# Substitutions in a nanobody designed against an ACB domain-containing protein

Target, an ACB domain-containing protein from leotiomyceta: MPVPKTPEFEAAVVASRKLVSKPSDDELLEMYALFKQGTQDPPFEEAPKPGTFDFKGKYKHSSWKKLVDEGLSPEDAQIKYVELIEKLKEKYGYDEGKEPEQVGGK

Starting nanobody (VHH): DVQLQASGGGSVQAGGSLRLSCVASQNILDFIMMGWYRQVPGSQRERVALIIDDWGYYAGSVEGRFTISRDNAKNSIYLQMNNLKPEDSAVYYCRAKSSTEYWGQGTQVTVSS

Modelled complex:
């Protein structure tokens, strides 16, 4: 049912929250699409149709539907997600030295 | 034309909770994404949380403490803010995007030690 997350994919999800500068709206839509396609939880065909009563123009610009129509496998979507996050780290900077909220703990 | 009404701010002690609401004047199903931003005086407005359909994206500083959600029947999104810290004090703004972007007026959140 859901596709298991590779360790690389899980690390990329964490890293996406440590970017120094903020990704653009388009980059966030790409992250969303690759995440949904890569995890299949749920698959696109089983997902609630979100805000998709947009006449043809807006629906055709759906980043997730585009990946589905192109036939991108979940495994490849996880790989592309990792690649996207590496690109964003270069573009926006990355604070890997900071651990959020773990003061005084482990 | 599109109006976003943010509410739910207030003063709370550290460790407390608040729930922000943002009501849109139009059907929120027509927006590509919606979200919450915050700003302290002298700083740029920063993204706190964003929602695309059922997918949320959070700033690392709020991950695990804040939850964004939406209610299509009420044309609203919400930000549940738990375990609040003094550094969460800011004016919080609702944003919606379609072909252009729309901003609500801010609601003040003040967290005291």
């Amino acid at each position: 049912m859901p596709v298991p997350k590779t360790p690389e994919f899980e690390a990329a999800v964490v890293a996406s929250r440590k970017l120094v500068s903020k990704p653009s709206d388009d980059e966030l839509l790409e992250m969303y699409a690759l995440f949904k396609q890569g995890t299949q939880d749920p698959p696109f065909e089983e997902a609630p149709k979100p805000g998709t009563f947009d006449f043809k123009g807006k629906y055709k610009h759906s980043s997730w539907k585009k990946l589905v129509d192109e036939g991108l496998s979940p495994e490849d979507a996880q790989i592309k997600y990792v690649e996207l996050i590496e690109k964003l780290k270069e573009k926006y900077g990355y604070d890997e030295g900071k651990e959020p909220e773990q003061v005084g703990g482990k | 034309d599109v109006q976003l009404q943010a509410s739910g701010g207030g003063s709370v002690q550290a460790g407390g909770s608040l729930r922000l609401s943002c009501v849109a004047s139009q059907n929120i199903l027509d927006f590509i994404m919606m979200g919450w931003y915050r700003q302290v005086p002298g700083s740029q407005r920063e993204r706190v949380a964003l929602i695309i359909d059922d997918w949320g994206y959070y700033a690392g500083s709020v991950e695990g403490r804040f939850t964004i959600s939406r209610d299509n029947a009420k044309n609203s999104i919400y930000l549940q803010m738990n375990n609040l810290k003094p550094e969460d004090s800011a004016v919080y703004y609702c944003r919606a995007k379609s072909s252009t972007e729309y901003w609500g007026q801010g609601t003040q959140v003040t967290v005291s030690s």

The site was largely helical. Target L28, L29, M31, Y32 and F35 formed a hydrophobic patch, bordered by acidic D25 and basic R17, K22 and K36. The nanobody covered the patch with I32 and M33 from CDR1 and I52, W55 and Y57 from CDR2. Its R95 and K97, in CDR3, formed salt bridges with target D25, while its D54 and E63 paired with target K36 and R17, respectively.

All structures, and all verdicts on whether binding rose, fell or held steady, came from computation rather than measurement. Residues were numbered sequentially along each chain, not by an antibody scheme. Every substitution was in the nanobody, and each trial was built on and compared with the running best, initially the starting design.

## Trial 1: L29Y/D53E/K97V

L29Y/D53E/K97V was predicted to bind far worse and was discarded. Nanobody L29 had rested against target G51, D53 had hydrogen-bonded to target Y32, and K97 had paired with target D25. Valine could not form that salt bridge, and the longer glutamate may have misplaced the hydrogen bond. The variant had no reliable placement on the target, however, and no single cause could be identified.

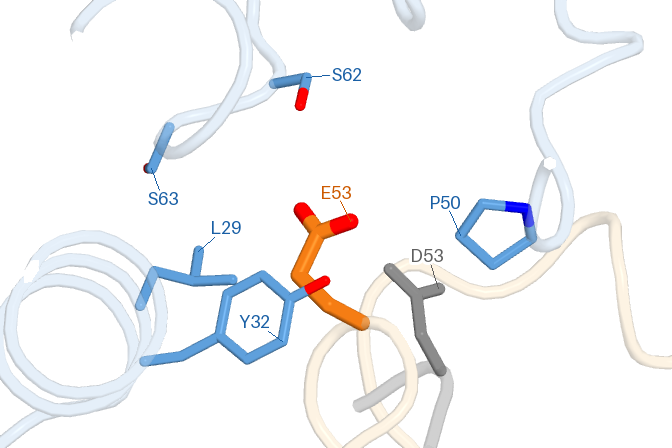
D53E overlaid on the earlier pose near target L29, Y32 and P50, with the old side chain gray, the new one orange and target residues blue. Only one of the repeated predictions is pictured each time, with dashes for its possible hydrogen bonds; a bond that most other predictions lack is treated as absent in the text.

## Trial 2: Y57N

Y57N performed about as well as the running best in silico and was not adopted. The CDR2 tyrosine had hydrogen-bonded to the backbone of target S16 and packed against S16, L28 and M31. In a shifted pose, the smaller asparagine only grazed L28 and M31. The ring and its hydrogen bond therefore seemed dispensable, perhaps because the shift compensated.

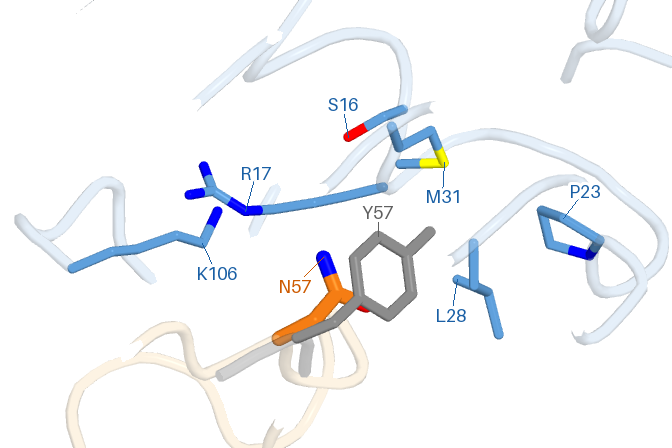
Y57N with target S16, L28 and M31.

## Trial 3: L29I/I32V/D53L

The predicted effect of L29I/I32V/D53L was strongly negative, and no dependable pose emerged. In CDR1, L29 had touched target G51 and I32 had packed against target L29. Both replacements were conservative, whereas leucine at 53 could not hydrogen-bond to target Y32. That loss was a plausible contributor, although it was not isolated here.

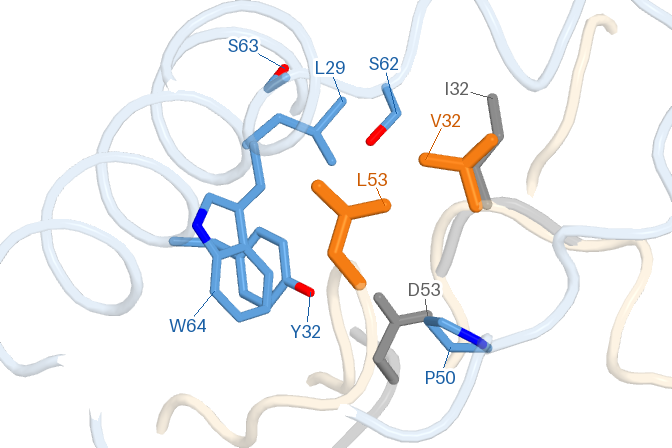
D53L and I32V overlaid on the earlier pose near target L29, Y32 and P50.

## Trial 4: I52L/R95I/S98I

I52L/R95I/S98I underperformed by a wide margin in silico. Nanobody I52 had lain against target L29 and Y32, R95 had paired with target D25, and S98 had made no stable contact. The variant could not be placed with confidence. Removing the charge at 95 or moving the side-chain branch at 52 could each have mattered.

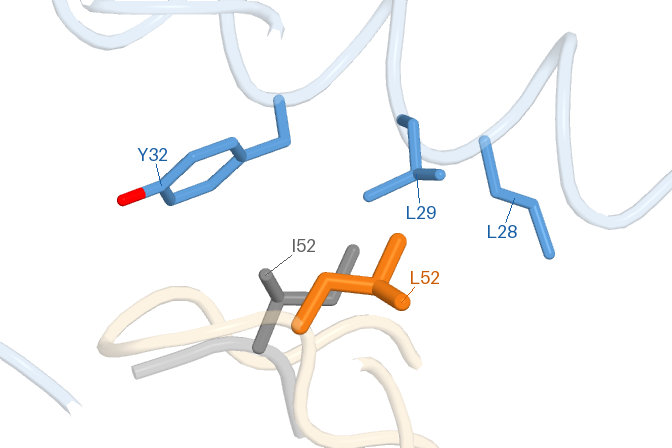
I52L overlaid on the earlier pose near target L28, L29 and Y32.

## Trial 5: I52Y/Y57T/R95N

With I52Y/Y57T/R95N, the nanobody was predicted to bind much worse, and its pose was unresolved. Tyrosine added bulk where I52 had met target L29 and Y32, and neutral asparagine could not replace the salt bridge from R95 to target D25. Because a small residue had been tolerated at 57, those changes seemed likelier causes than the threonine.

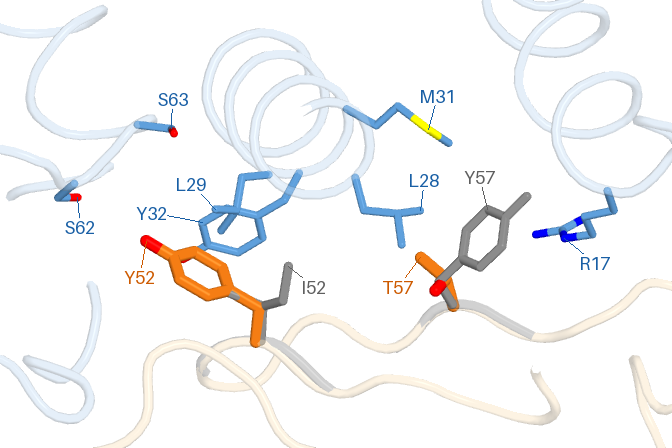
Y57T and I52Y overlaid on the earlier pose near target L28, L29, M31 and Y32.

## Trial 6: D54L

D54L alone had a large negative predicted effect. The CDR2 aspartate had formed a salt bridge with target K36, and the leucine variant had no reliable pose. A hydrophobic side chain offers nothing to a lysine's charged tip, so the ion pair probably helped anchor this loop.

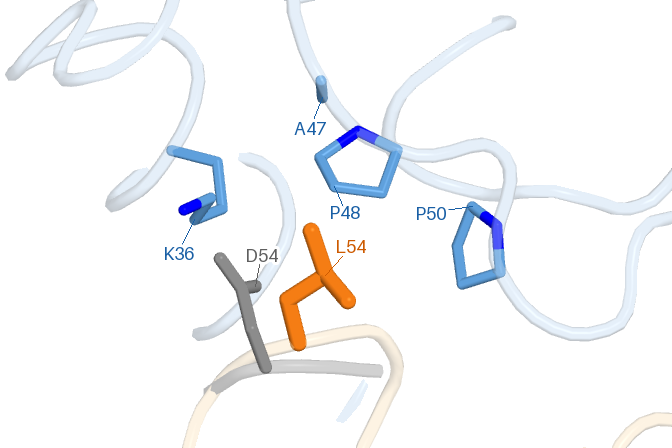
D54L overlaid on the earlier pose near target K36, P48 and P50.

## Trial 7: I52F/D54N/R95N

I52F/D54N/R95N was predicted to bind far worse. The asparagines removed the charges that had paired with target K36 and D25, while phenylalanine enlarged the residue facing target L29 and Y32. The placement was too uncertain to reveal new contacts. The result agreed with a need for charge at 54 but did not test it separately.

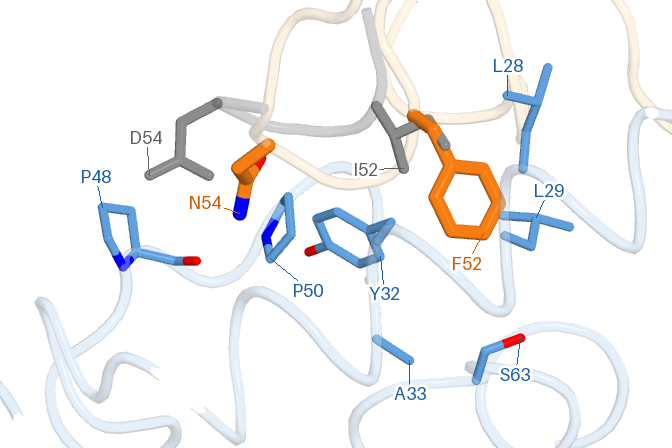
I52F and D54N overlaid on the earlier pose near target L28, L29 and Y32.

## Trial 8: I52V

I52V underperformed severely in silico. Valine kept isoleucine's branching and lacked just one carbon, yet the packing against target L29 and Y32 gave way to an indeterminate pose. Leucine, tyrosine and phenylalanine had also appeared here in much poorer variants, though with other substitutions. Position 52 probably required a close fit of both size and shape.

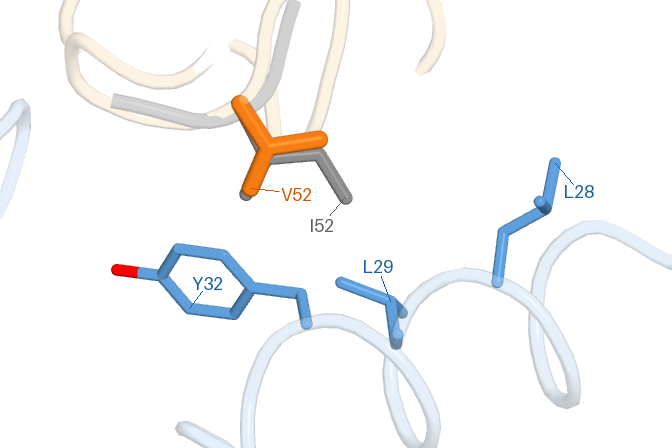
I52V overlaid on the earlier pose near target L28, L29 and Y32.

## Trial 9: M33Y/W55M/K97Y

For M33Y/W55M/K97Y, the predicted effect was large and negative. Nanobody M33 had packed against target D25 and L29, W55 had spanned target M31, Y32 and F35, and K97 had paired with D25. No credible pose remained. Losing the broad tryptophan ring, crowding D25 with tyrosines and removing a positive charge were all possible explanations.

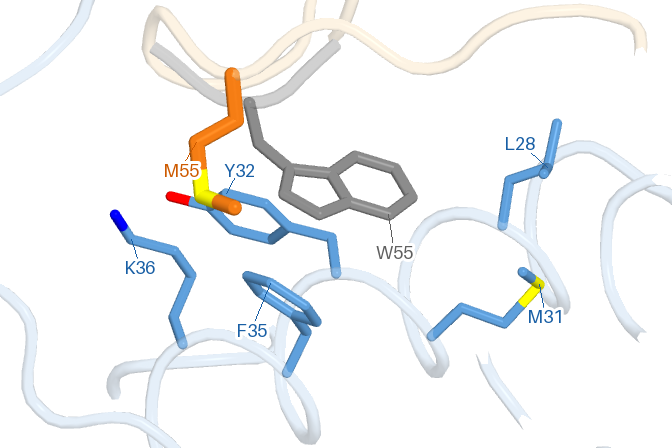
W55M overlaid on the earlier pose near target M31, Y32 and F35.

## Trial 10: L29K/W55F/Y57F

L29K/W55F/Y57F was predicted to bind worse, though by less than the earlier losses, and its pose was uncertain. Lysine put a charge where leucine had touched target G51. The phenylalanines offered a smaller ring to target M31, Y32 and F35 and removed the hydroxyl near target S16. Retaining aromatic side chains may have limited the damage.

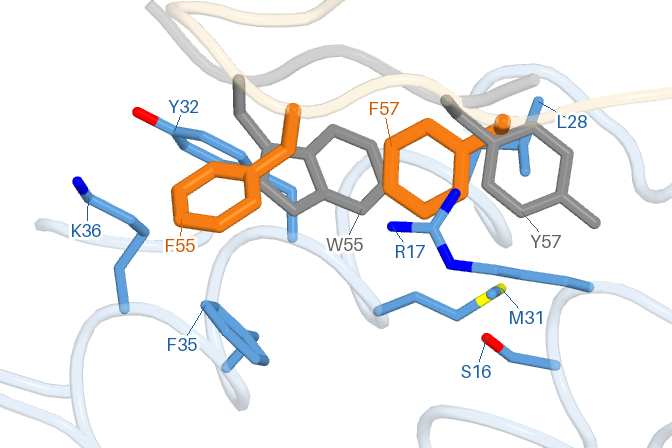
Y57F and W55F with target S16, L28, M31, Y32 and F35.

## Trial 11: L29S/I32L/K97G

In silico, L29S/I32L/K97G greatly underperformed the running best. Serine shortened the side chain that had touched target G51, leucine reshaped the one against target L29, and glycine removed a salt-bridge partner of target D25. Without a trustworthy pose, these effects could not be separated.

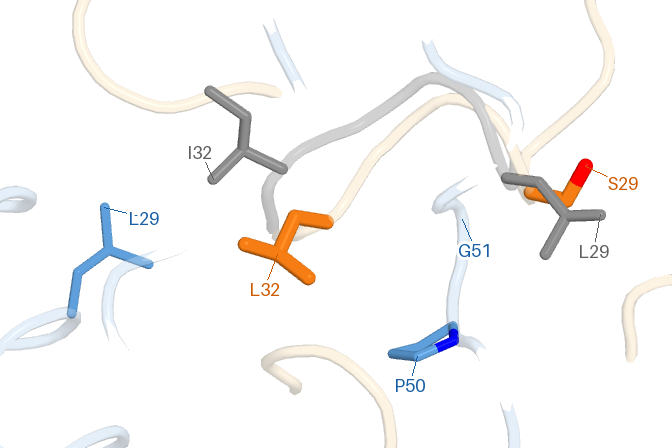
I32L and L29S overlaid on the earlier pose near target L29, P50 and G51.

## Trial 12: D53M

The predicted effect of D53M was sharply negative. Aspartate had both packed against target Y32 and hydrogen-bonded to it, whereas the methionine variant found no convincing placement. Together with the poorer variants containing glutamate or leucine, this suggested that a short polar side chain suited position 53, whether for its contact or for the shape of CDR2.

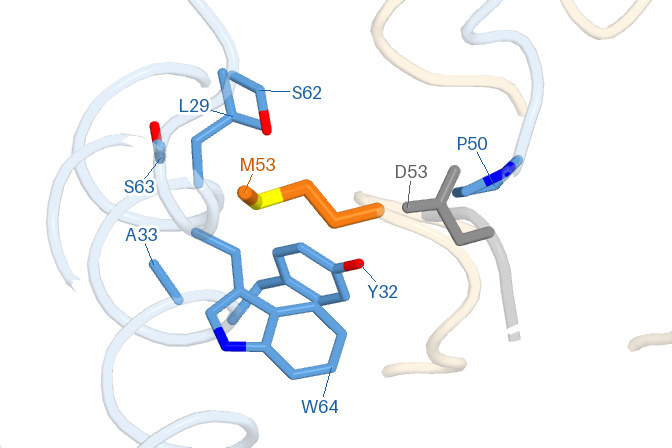
D53M overlaid on the earlier pose near target L29, Y32 and A33.

## Trial 13: M33Q/I52N/S98R

M33Q/I52N/S98R was predicted to bind much worse and could not be positioned reliably. Polar amides replaced nanobody M33 and I52, both of which had packed against target L29, and arginine replaced a serine with no stable contact. Burying amides against a leucine is generally costly, which may account for the result.

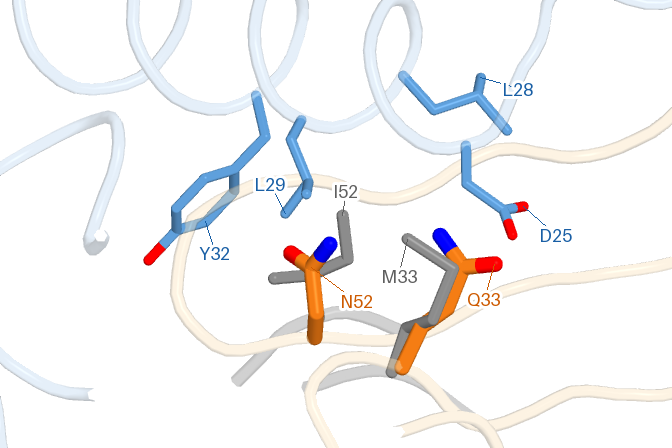
M33Q and I52N overlaid on the earlier pose near target D25, L29 and Y32.

## Trial 14: L29D

L29D outperformed the starting design in silico and became the running best. The pose shifted, and the CDR1 residue exchanged its packing against target G51 for a salt bridge with target K60. Nanobody D53 also paired with K60. These attractions apparently outweighed the approach of nanobody R70, a like charge, to the same lysine.

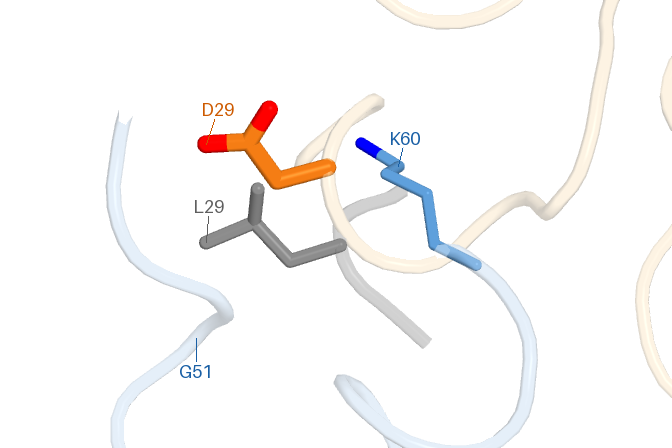
L29D with target G51 and K60.

## Trial 15: L50F

L50F was predicted to bind far worse than the new running best and was discarded. This CDR2 leucine had packed against target L28, but no dependable pose was found with phenylalanine. The larger, rigid ring probably did not fit the available space, despite being hydrophobic.

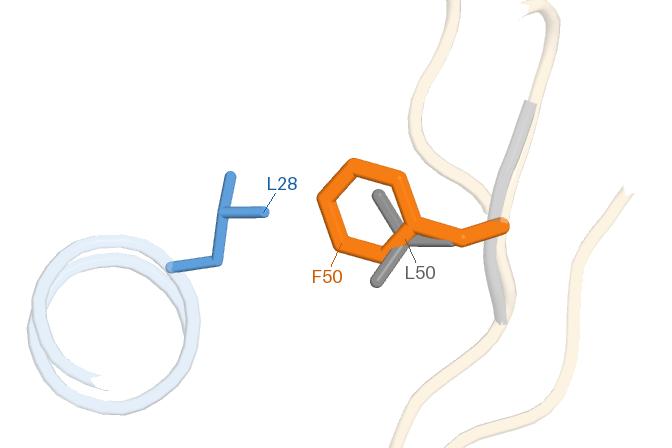
L50F overlaid on the earlier pose near target L28.

## Trial 16: D29L/M33L/S98D

D29L/M33L/S98D had a positive predicted effect and was carried forward. The pose shifted again. The restored nanobody L29 packed against target P50, L33 kept methionine's contacts with target D25 and L29, and W55 extended its packing to target L28. Like the serine before it, D98 made no stable contact. The salt bridges from positions 29 and 53 to target K60 were lost, as was the packing of K97 against target D25.

Better hydrophobic packing may have repaid those losses. Because position 29 had simply reverted, the advantage over the starting design lay with M33L, S98D or both.

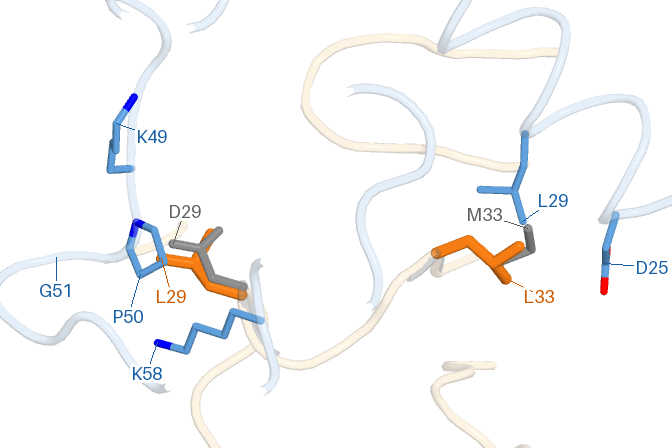
D29L and M33L, with the old binder laid onto the new pose, near target D25, L29, P50 and G51.

## Trial 17: L33E/D53L/R95K

L33E/D53L/R95K underperformed markedly in silico and lacked a reliable pose. Glutamate introduced a negative charge where L33 had packed against target D25 and L29, making repulsion from D25 plausible. Leucine at 53 gave up the hydrogen bond to target Y32, and lysine at 95 kept the charge facing D25 but with shorter reach.

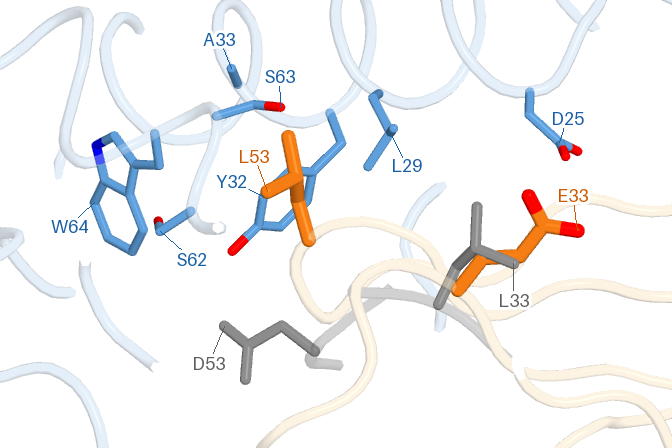
D53L and L33E overlaid on the earlier pose near target D25, L29 and Y32.

## Trial 18: A59E

The predicted effect of A59E was essentially neutral, and the running best stayed unchanged. The CDR2 alanine had only brushed target K22, whereas glutamate packed against it without forming a salt bridge. As the pose shifted, nanobody L29 lost its contact with target P50, which may have offset the gain.

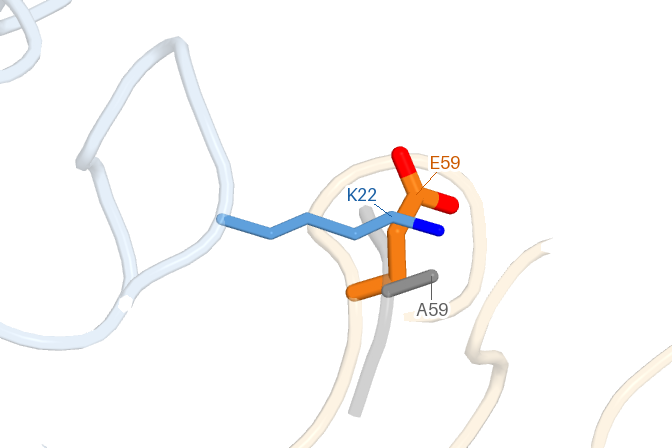
A59E with target K22.

## Trial 19: Y58L/A59E/D98G

Y58L/A59E/D98G was predicted to bind better and became the running best. Nanobody E59 again packed against target K22, G98 lightly touched target K56, and position 58 had no stable contact before or after. Nanobody D30 gained a hydrogen bond to the backbone of target G51. Against this, nanobody Y57 lost its packing on target P23, and nanobody E101 approached the like-charged target D25.

Since A59E alone had been neutral, the gain presumably required Y58L, D98G or both, perhaps through changes in loop shape. The contacts did not settle this.

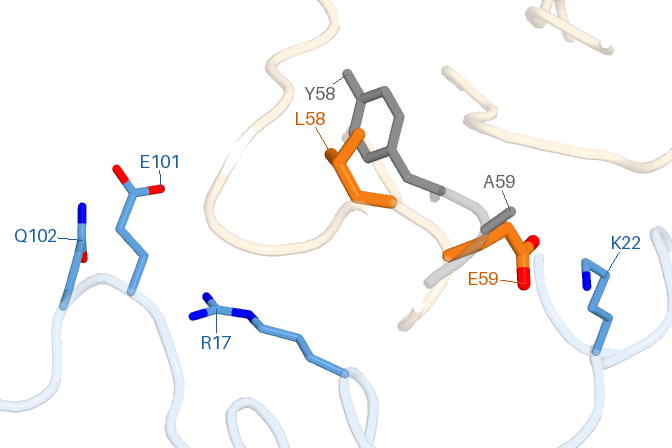
A59E and Y58L with target R17, K22, E101 and Q102.

## The final design and the target's preferences

The overall best design came from trial 19: DVQLQASGGGSVQAGGSLRLSCVASQNILDFILMGWYRQVPGSQRERVALIIDDWGYLEGSVEGRFTISRDNAKNSIYLQMNNLKPEDSAVYYCRAKGSTEYWGQGTQVTVSS

It differed from the starting design by M33L/Y58L/A59E/S98G and was predicted to bind far better, although confidence in its modelled interface was only moderate.

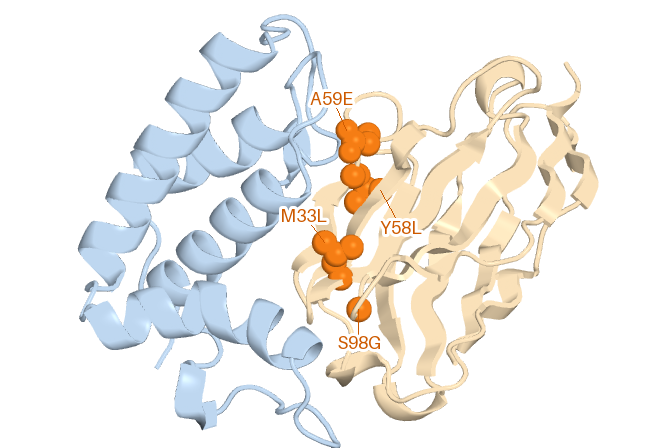
The final complex, with the target pale blue, the nanobody pale orange and the side chains that differ from the start as orange spheres.

The predictions favored closely fitted hydrophobic side chains over the target's helical patch. Nanobody L50 met target L28, I52 met target L29 and Y32, I32 and L33 met target L29, and W55 spread across target L28, M31, Y32 and F35. Single substitutions argued against shrinking I52 or enlarging L50, while support for I32, L33 and W55 came only from combined changes.

Around the patch, the predictions favored short acidic residues at nanobody 53 and 54, beside target Y32 and K36, and a hydrophobic replacement at either was strongly disfavored. Nanobody R47 and R95 complemented target D25, and E46 and E63 paired with target K22 and R17, respectively, though none of these was tested alone. Position 29 accommodated leucine or aspartate in different poses, and positions 57, 59 and 98 also allowed some variation. Combinations that put polar residues against target L29 or removed positive charge near target D25 were consistently predicted to bind far worse, and appeared best avoided.